# Fitting a minibinder to an IraD/Gp25-like domain

The binder covers a surface where helical segments meet several loops, and where nonpolar side chains lie among arginines. This surface belongs to the target, a bacterial IraD/Gp25-like domain-containing protein, whose sequence here may represent a single domain.

Target sequence: METKTKHLPPPPVTWPLLPVPDGSGRLRYPSLEESIRQCIRIILTTAPGEQLMRPGFGAGLGRFLHEPNTLGTRRRIHDAVLDALDRWEPRIQVEQVSVETVTDRRDQIRVEIRYRVLRTRRPARAALTMTLES

The binder is a 73-residue minibinder that lays its first helix against the target, with strands and loops alongside.

Starting design: SDEEEEVRLPLYPPDDDGEPYGTAVIKRKGDRAHIEVTVEERFIAIALVNAPEIVDELRDQGVKEIEVKWVIV

Modelled complex:
Amino acid sequence: METKTKHLPPPPVTWPLLPVPDGSGRLRYPSLEESIRQCIRIILTTAPGEQLMRPGFGAGLGRFLHEPNTLGTRRRIHDAVLDALDRWEPRIQVEQVSVETVTDRRDQIRVEIRYRVLRTRRPARAALTMTLES
Amino acid sequence: SDEEEEVRLPLYPPDDDGEPYGTAVIKRKGDRAHIEVTVEERFIAIALVNAPEIVDELRDQGVKEIEVKWVIV
């Protein structure tokens, strides 16, 4: 099973009209882990003001895109990510955020988040690559 | 038909053994729909991830104009 990318949409989320089963009578939701990863991605990639209902939502990482890749910039990115996940993703405990330059790409950093899912107590990881000014 | 239809749906997190994270009220009239999503602030990300699925389902049912309103509690 893929990511529900078939031509006929599987009902991975049958939200608007009910918890409606798929055509076979079975209900399908994204896994808890997949849902968390999707939410982490949206928190990290939402631009300031993009969500009119809550302009402060997200990590605001766009403000760093015009900054050089320095230790100071990476530290501020680290803090922004940690603060955003703590505020906007209540299902996890963030254990570590690392912000490191991508090997051989001085204009790129990799943000890696190591976290534990509170409900299952299982560790997991998510990552994002950003391009900064060089 | 000019008749307005209204559906009220609890919104559930994955695994379906949790509390609903919000409520959607969908009012549909012809080719138009208005969706009001009520959600606690801490669950905004879940709601945002799922909103496109809601819009896609309505479009599959023939709705052409969709307005979404968010109520944060």
């Amino acid at each position: 099973m893929e990511t529900k990318t078939k031509h006929l949409p599987p009902p991975p989320v049958t939200w608007p009209l009910l918890p409606v089963p798929d055509g076979s009578g079975r209900l399908r939701y994204p896994s808890l882990e997949e849902s968390i990863r999707q939410c982490i991605r949206i928190i990290l990639t939402t631009a300031p003001g993009e969500q009119l209902m809550r302009p402060g939502f997200g990590a605001g990482l766009g403000r760093f895109l015009h900054e050089p890749n320095t230790l100071g910039t990476r530290r501020r990115i680290h803090d922004a990510v940690l603060d955003a996940l703590d505020r906007w993703e209540p299902r996890i405990q963030v254990e570590q955020v690392s912000v490191e330059t991508v090997t051989d790409r001085r204009d790129q950093i990799r943000v890696e988040i190591r976290y534990r899912v509170l409900r299952t107590r299982r560790p997991a990881r998510a990552a994002l690559t950003m391009t900064l000014e060089s | 038909s000019d008749e307005e239809e209204e559906v009220r749906l609890p919104l559930y997190p994955p695994d379906d053994d949790g509390e609903p994270y919000g409520t959607a009220v969908i009012k549909r009239k012809g080719d138009r729909a208005h969706i009001e999503v009520t959600v606690e602030e801490r669950f905004i990300a879940i709601a945002l991830v799922n909103a496109p699925e809601i819009v896609d389902e309505l479009r599959d049912q023939g709705v052409k104009e969709i307005e979404v309103k968010w109520v944060i509690v």

All structures and binding outcomes described here are computed, not measured. Each variant is built on the running best and compared with it. Substitutions always refer to binder residues.

## The binder helix and its neighbours

Variant 1. What does N50F+E57Y, with both substitutions in the helix, do to the starting design?

Result: The pair is predicted to strengthen binding greatly. Binder N50 has no stable partner, whereas F50 rests against target Y29. Binder E57 touches target P16, but Y57 lies against target L17, L18, G25, R26 and L27 and hydrogen-bonds to the backbone of L17 and L18. As the binder shifts, its Y21 reaches target R91 and its E41 loses a salt bridge to target R87. The rings probably bury more surface than the polar side chains they replace, although neither can be credited alone. This variant becomes the running best.

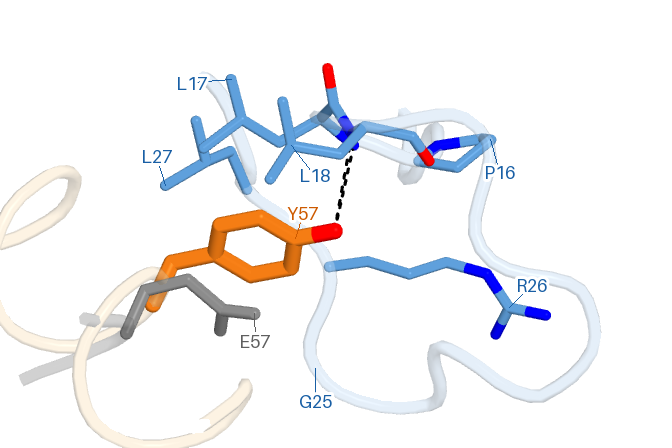
Binder E57Y, with the old side chain in gray, the new one in orange, and target P16, L17, L18, G25, R26 and L27 in blue. Dashes in these pictures mark polar contacts in a single prediction; a bond that most other predictions lack is treated as absent in the text.

Variant 2. How does the helix respond to L48Q+V55I?

Result: Binding is predicted to weaken sharply. Binder L48 nestles among target I42, Q51, M53 and F57, while binder V55 has no consistent contact. The variant cannot be placed reliably, so its contacts are unknown, but a polar glutamine plausibly suits this largely nonpolar patch poorly.

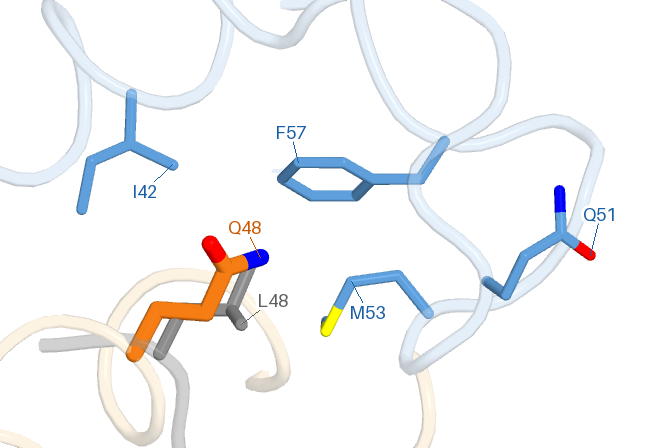
Binder L48Q beside target I42, Q51, M53 and F57.

Variant 3. What follows from P10I+R42M, in the first strand and the loop before the helix?

Result: These substitutions are predicted to be very damaging. In the running best, the backbone of binder P10 hydrogen-bonds to target Y29, and binder R42 leans on target P90. No dependable arrangement emerges for the variant. Removing proline may loosen the backbone, but the contacts do not settle the cause.

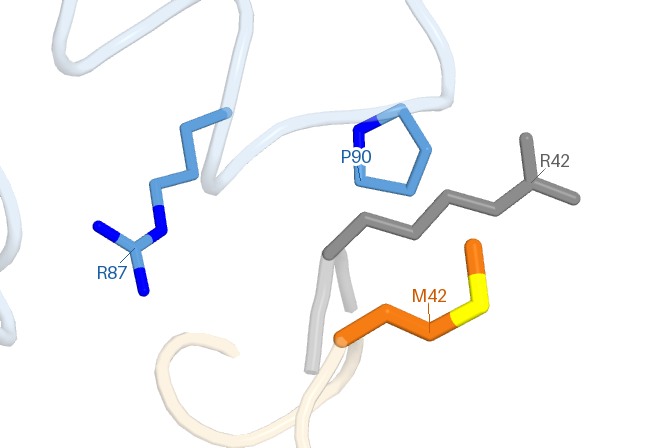
Binder R42M with target R87 and P90.

Variant 4. How does I46K+Y57F, at two separate points along the helix, fare?

Result: Much weaker binding is predicted, and the variant's position is uncertain. Binder I46 lies against target C39 and R91, so lysine would bring a positive charge close to an arginine. Phenylalanine keeps the ring of binder Y57 but lacks the hydroxyl that presumably bonds to the backbone of target L17 and L18. Either change could contribute.

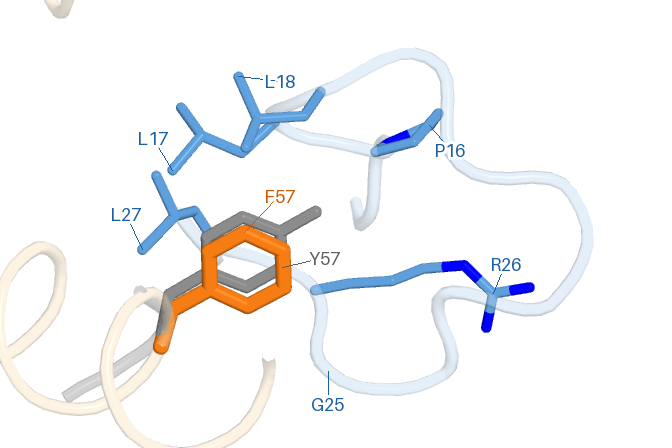
Binder Y57F, laid onto the earlier design's pose, with target L17, L18, G25, R26 and L27.

Variant 5. What happens when the helix carries I46W+L58G?

Result: The combination is predicted to weaken binding severely, leaving no trustworthy model of the complex. Tryptophan may not fit where binder I46 meets target C39 and R91. Binder L58 only grazes target L18, but glycine tends to destabilize helices, so it could matter without removing much direct contact.

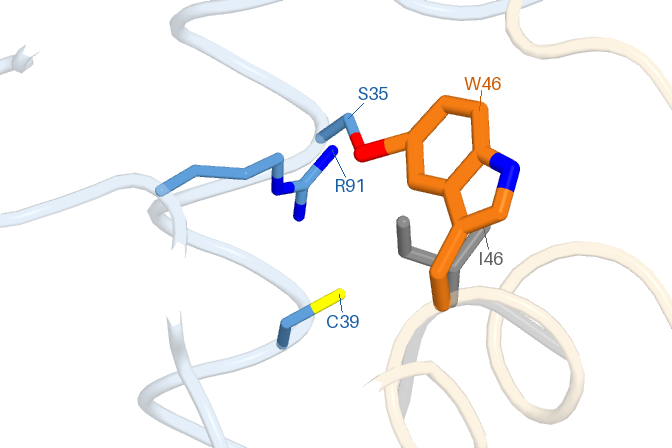
Binder I46W near target S35, C39 and R91.

Variant 6. What is the effect of P13I+L48F, in the loop after the first strand and in the helix?

Result: A large loss of binding is predicted. Binder P13 contacts target Y29, and binder L48 occupies the patch around target I42 and F57. The variant has no reliable placement. Both new residues are nonpolar, which suggests that hydrophobicity is insufficient and that side-chain shape or loop geometry also matters.

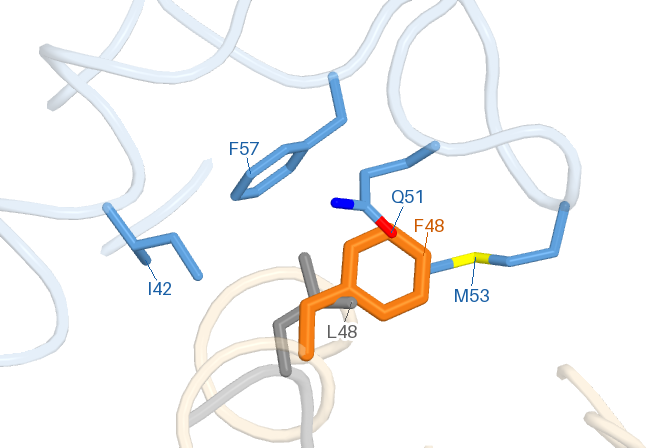
Binder L48F, superimposed on the earlier design's pose, with target I42, Q51, M53 and F57.

Variant 7. How does P14D+L48R, which adds charges to that loop and the helix, compare?

Result: It is predicted to be highly damaging. Binder P14 has no regular partner, while D14 touches target L32 and forms a salt bridge with target R119. In the shifted complex, binder R48 retains target I42, hydrogen-bonds to T46 and pairs with E50, but gives up leucine's contacts with target Q51, M53 and F57. The new polar interactions may not repay the lost packing and the cost of stripping water from charged groups.

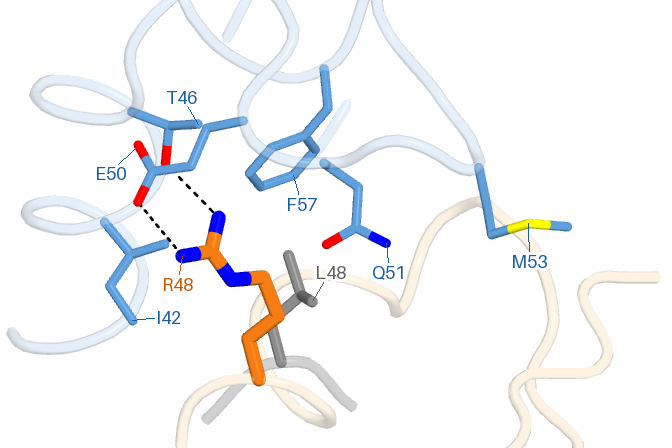
Binder L48R among target I42, T46, E50, Q51, M53 and F57.

Variant 8. What does V7L+I46F do by enlarging side chains in the first strand and the helix?

Result: Predicted binding falls steeply. Binder position 7 contacts target L18 with either side chain. The binder moves, and F46 only brushes target S35, C39 and R91, whereas I46 sits firmly against the latter two. The ring seems to fit less closely despite its greater size.

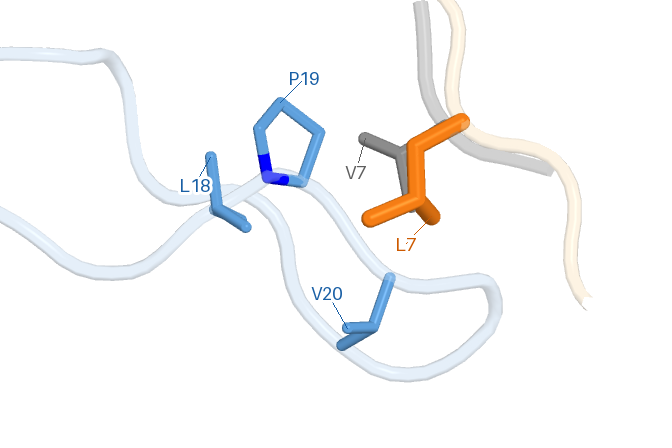
Binder V7L with target L18, P19 and V20, the old binder laid onto the new pose.

## The strands and loops around the helix

Variant 9. The running best still carries only N50F+E57Y. What comes of adding Y12T+R28F, in a loop and the second strand?

Result: The pair is predicted to be advantageous. Binder Y12 contacts target P30 and S35 and hydrogen-bonds to the backbone of target P30 and L32, while T12 merely skims target Y29. Binder R28 has no lasting contact, but F28 meets target W15. The gain may come from this aromatic packing, from the binder settling differently around the smaller threonine, or from both. This variant becomes the running best, carrying all four substitutions forward.

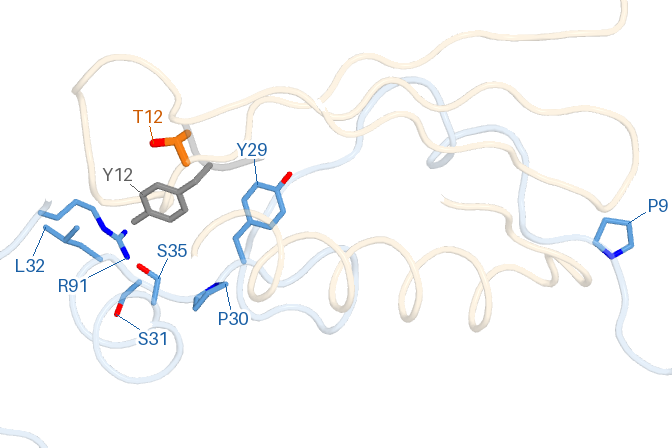
Binder Y12T with target Y29, P30, S31, L32 and S35.

Variant 10. How does binding change with D15V+F50M, in a loop and the helix?

Result: It is predicted to weaken. Binder D15 touches target S31 and L32, hydrogen-bonds to the L32 backbone and uses its own backbone to bond to target R119. V15 keeps only a glancing contact with R119. Binder F50 covers target Y29, P30 and S35, whereas M50, in a shifted complex, meets target L27 and Y29. Lost hydrogen bonds and the missing ring are both plausible causes.

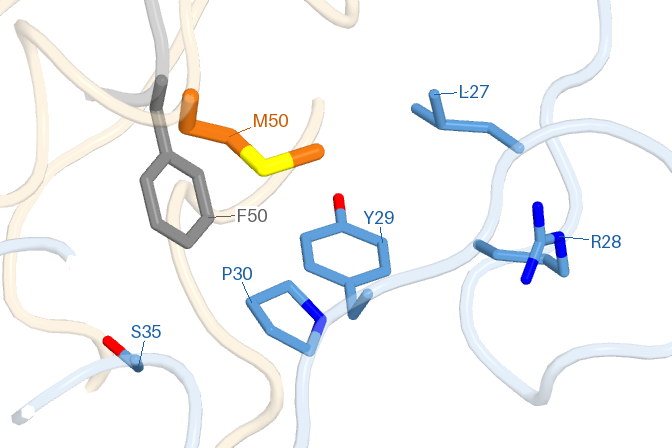
Binder F50M beside target L27, R28, Y29, P30 and S35.

Variant 11. Where does P14D+I44M, in a loop and at the start of the helix, leave the design?

Result: This variant is predicted to weaken binding. Binder D14 trades proline's packing against target Y29 for a main-chain hydrogen bond with target P30. Binder M44 keeps isoleucine's partners, target R54 and F57, and adds Q51 and M53. However, the binder shifts: its D15 loses packing with target L32, its F28 with target W15 and its L48 with target M53. These losses may outweigh the local gains.

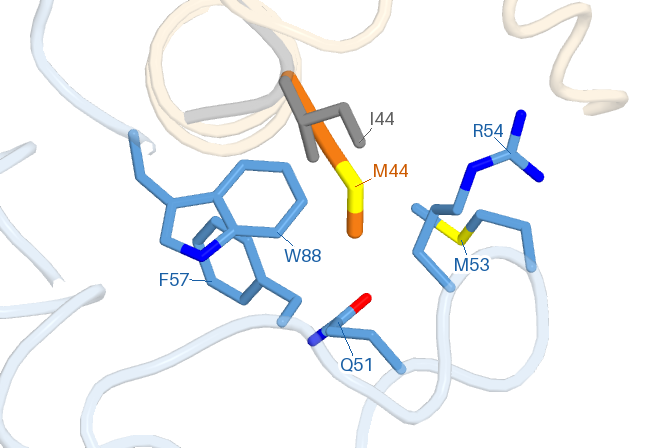
Binder I44M with target Q51, M53, R54, F57 and W88.

## The start of the helix and the loop leading into it

Variant 12. What is the outcome of E41M+I46W?

Result: Severe damage to binding is predicted, with no credible placement of the variant. Binder E41 lies against target R54 and W88 and forms a salt bridge with R54, which neutral methionine cannot reproduce. Tryptophan again replaces binder I46 beside target C39 and R91. Lost charge pairing, altered shape or both could be responsible.

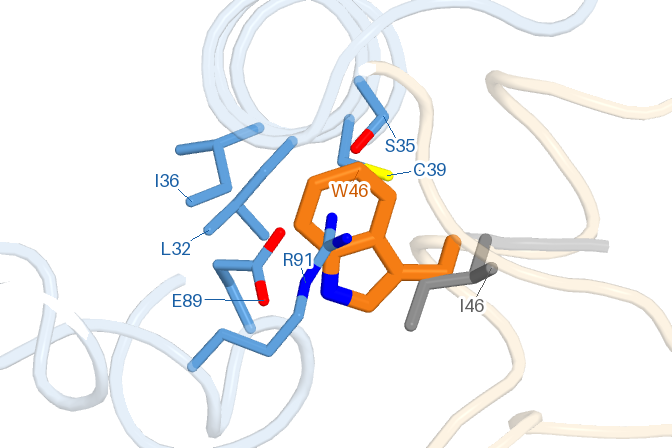
Binder I46W, overlaid on the earlier design's pose, with target L32, S35, I36, C39, E89 and R91.

Variant 13. What if the same loop substitution has another partner, as in E41M+A45L?

Result: This pair is also predicted to weaken binding greatly, and its contacts cannot be assigned. Binder A45 tucks its methyl group against target C39, I43 and F57, where leucine may be too large. Since E41M also removes the charge facing target R54, crowding remains only one possible explanation.

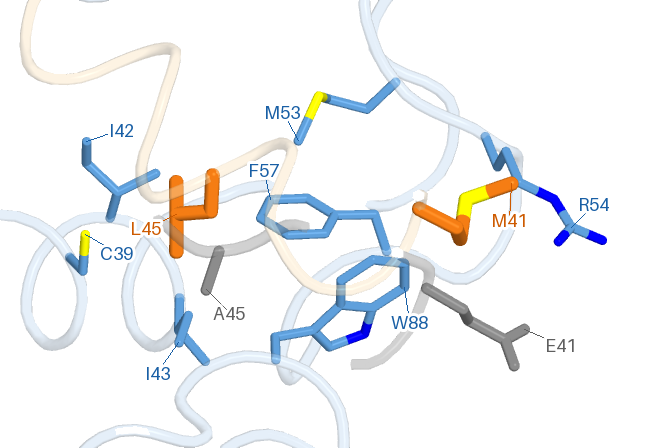
Binder E41M+A45L with target C39, I42, I43, M53, R54, F57 and W88.

## Across the interface, from the helix to the rim

Variant 14. How does D15T+I46M, with modest size changes in a loop and the helix, perform?

Result: The prediction is for far weaker binding, without a well-defined complex. Threonine may fail to reproduce the hydrogen bond from binder D15 to the backbone of target L32. Methionine is nonpolar like binder I46, but it is unbranched and more flexible, so it may sit less securely against target C39 and R91.

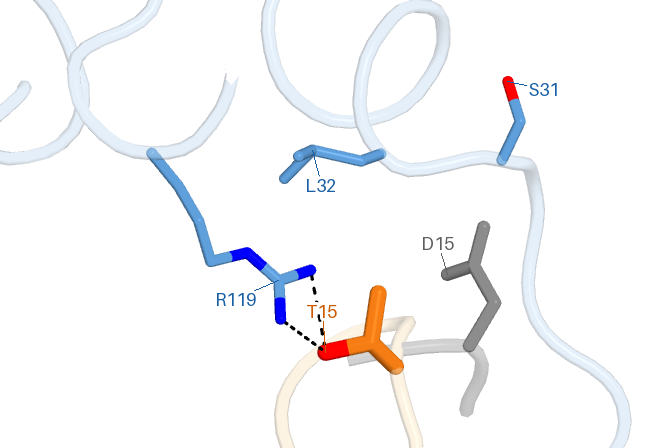
Binder D15T near target S31, L32 and R119.

Variant 15. What do the positive charges of D15K+Q61R do in the loop and at the far end of the helix?

Result: They are predicted to be strongly damaging. Binder D15 sits by target S31, L32 and R119, whereas binder Q61 makes only faint contact with target W15. Lysine could disrupt the loop's hydrogen bonds or repel target R119, but the variant's position is too uncertain to check this.

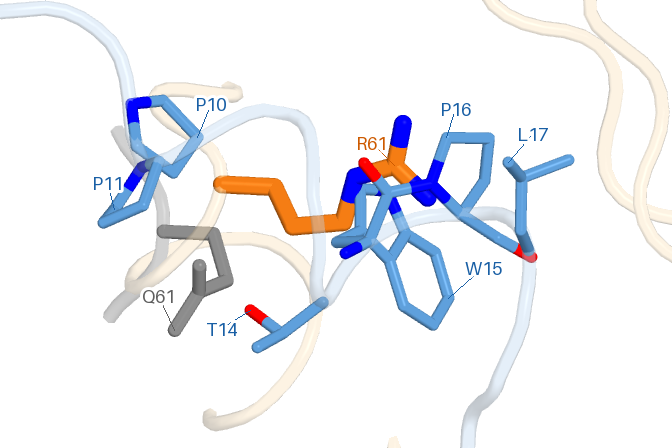
Binder Q61R, laid onto the earlier design's pose, with target T14, W15, P16 and L17.

Variant 16. What does Y21W+I46Q bring to the second strand and the helix?

Result: Binding is predicted to be much weaker. Binder Y21 rests on target R91, while W21 instead hydrogen-bonds to target Y29. Binder Q46 preserves contact with target C39 and R91 and adds a hydrogen bond to R91. Meanwhile the binder moves, losing its P10 backbone bond to target Y29, its F28 contact with target W15 and its L48 contact with target M53. The added hydrogen bonds apparently fail to offset this wider disruption.

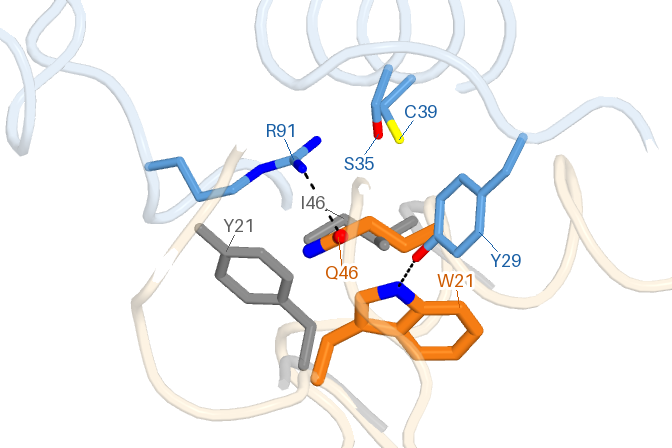
Binder Y21W+I46Q with target Y29, S35, C39 and R91.

Variant 17. How does D15W+Y21T, which enlarges a loop residue and shrinks a strand residue, fare?

Result: It is predicted to weaken binding substantially. Binder W15 keeps aspartate's contacts with target S31 and L32 and its backbone bond to target R119, and adds target Y29 and S35, but loses the hydrogen bond to L32. Binder T21 no longer holds target R91 as tyrosine does. With the accompanying shift, binder P10 loses its bond to target Y29, and binder P13 leaves target S31 and L32. The large ring may gain its contacts at its neighbours' expense.

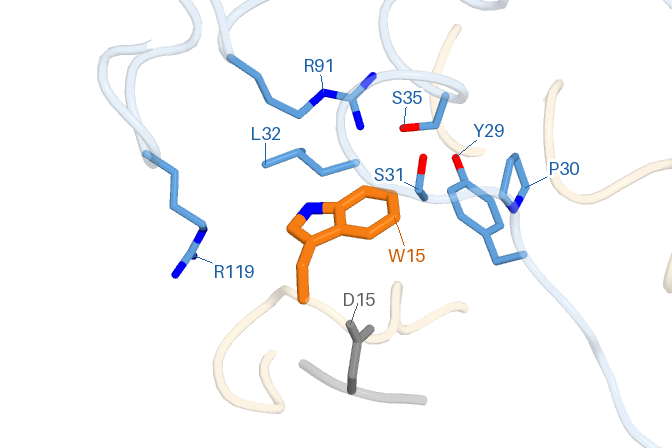
Binder D15W with target Y29, S31, L32, S35 and R119, the old binder laid onto the new pose.

Variant 18. What happens when P13A+I26V trims side chains in the loop and second strand?

Result: The substitutions are predicted to be tolerated, with binding about unchanged. Binder A13 touches target S31 and L32 just as proline does, and neither side chain at binder position 26 engages the target consistently. A shift exchanges some contacts: target P90, for example, loses binder R42 and gains binder I46. Gains and losses seem to balance, and the running best stays as it is.

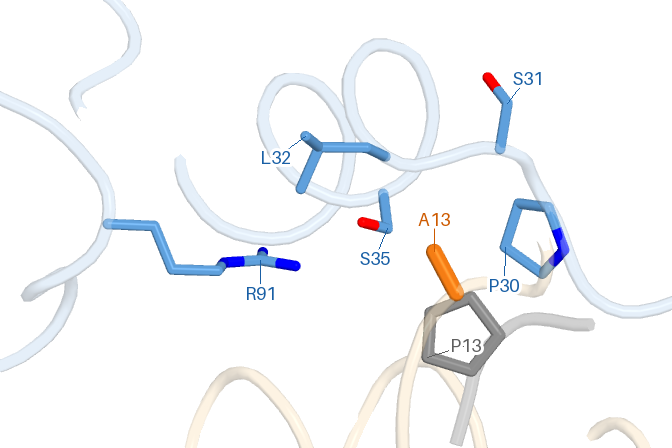
Binder P13A beside target P30, S31, L32, S35 and R91.

Variant 19. What is the effect of L9W+L48Q, in the first strand and the helix?

Result: The pair is predicted to be very damaging. Binder L9 contacts target P19, while W9 reaches target P12 and L27. Binder Q48 retains target I42 but loses leucine's other partners, Q51, M53 and F57. In the altered arrangement, binder Y57 and L58 also part from target W15. Poorer nonpolar packing at both ends of the helix is a likely explanation.

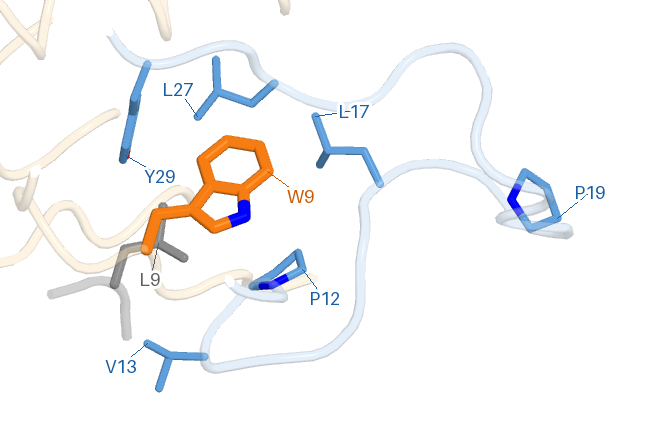
Binder L9W with target P12, V13, L17, P19, L27 and Y29.

## The whole interface

The best design overall is variant 9, which carries Y12T+R28F+N50F+E57Y. It is predicted to bind far more strongly than the starting design, and its interface is modelled with confidence.

Final design: SDEEEEVRLPLTPPDDDGEPYGTAVIKFKGDRAHIEVTVEERFIAIALVFAPEIVDYLRDQGVKEIEVKWVIV

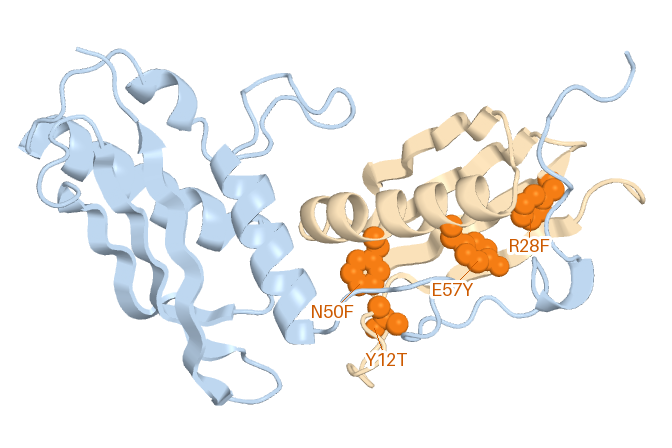
The whole final complex, with the target in pale blue, the binder in pale orange and the side chains that differ from the start as orange spheres.

The predictions favor a closely fitted nonpolar helix face. Binder I44 and L48 cover the patch around target F57, while the small A45 and the branched I46 and V49 surround target C39. Farther out, they favor aromatic side chains: binder F50 against target Y29, P30 and S35, binder Y57 against target W15, R26 and L27, and binder F28 against target W15, accompanied by a small threonine at binder position 12. In the loops they favor keeping acidic residues near arginines, with binder E41 by target R54 and binder D15 and D16 by target R119.

Because the substitutions come in pairs, each single-position preference is an inference. Still, every variant replacing binder I46 or L48 is predicted to bind far more weakly, whether the replacement is polar, charged or aromatic, and every variant replacing binder D15, Y21 or E41 also loses ground. The predictions therefore favor preserving these residues, keeping glycine out of the helix, and avoiding new hydrogen bonds or salt bridges that come at the cost of existing nonpolar packing.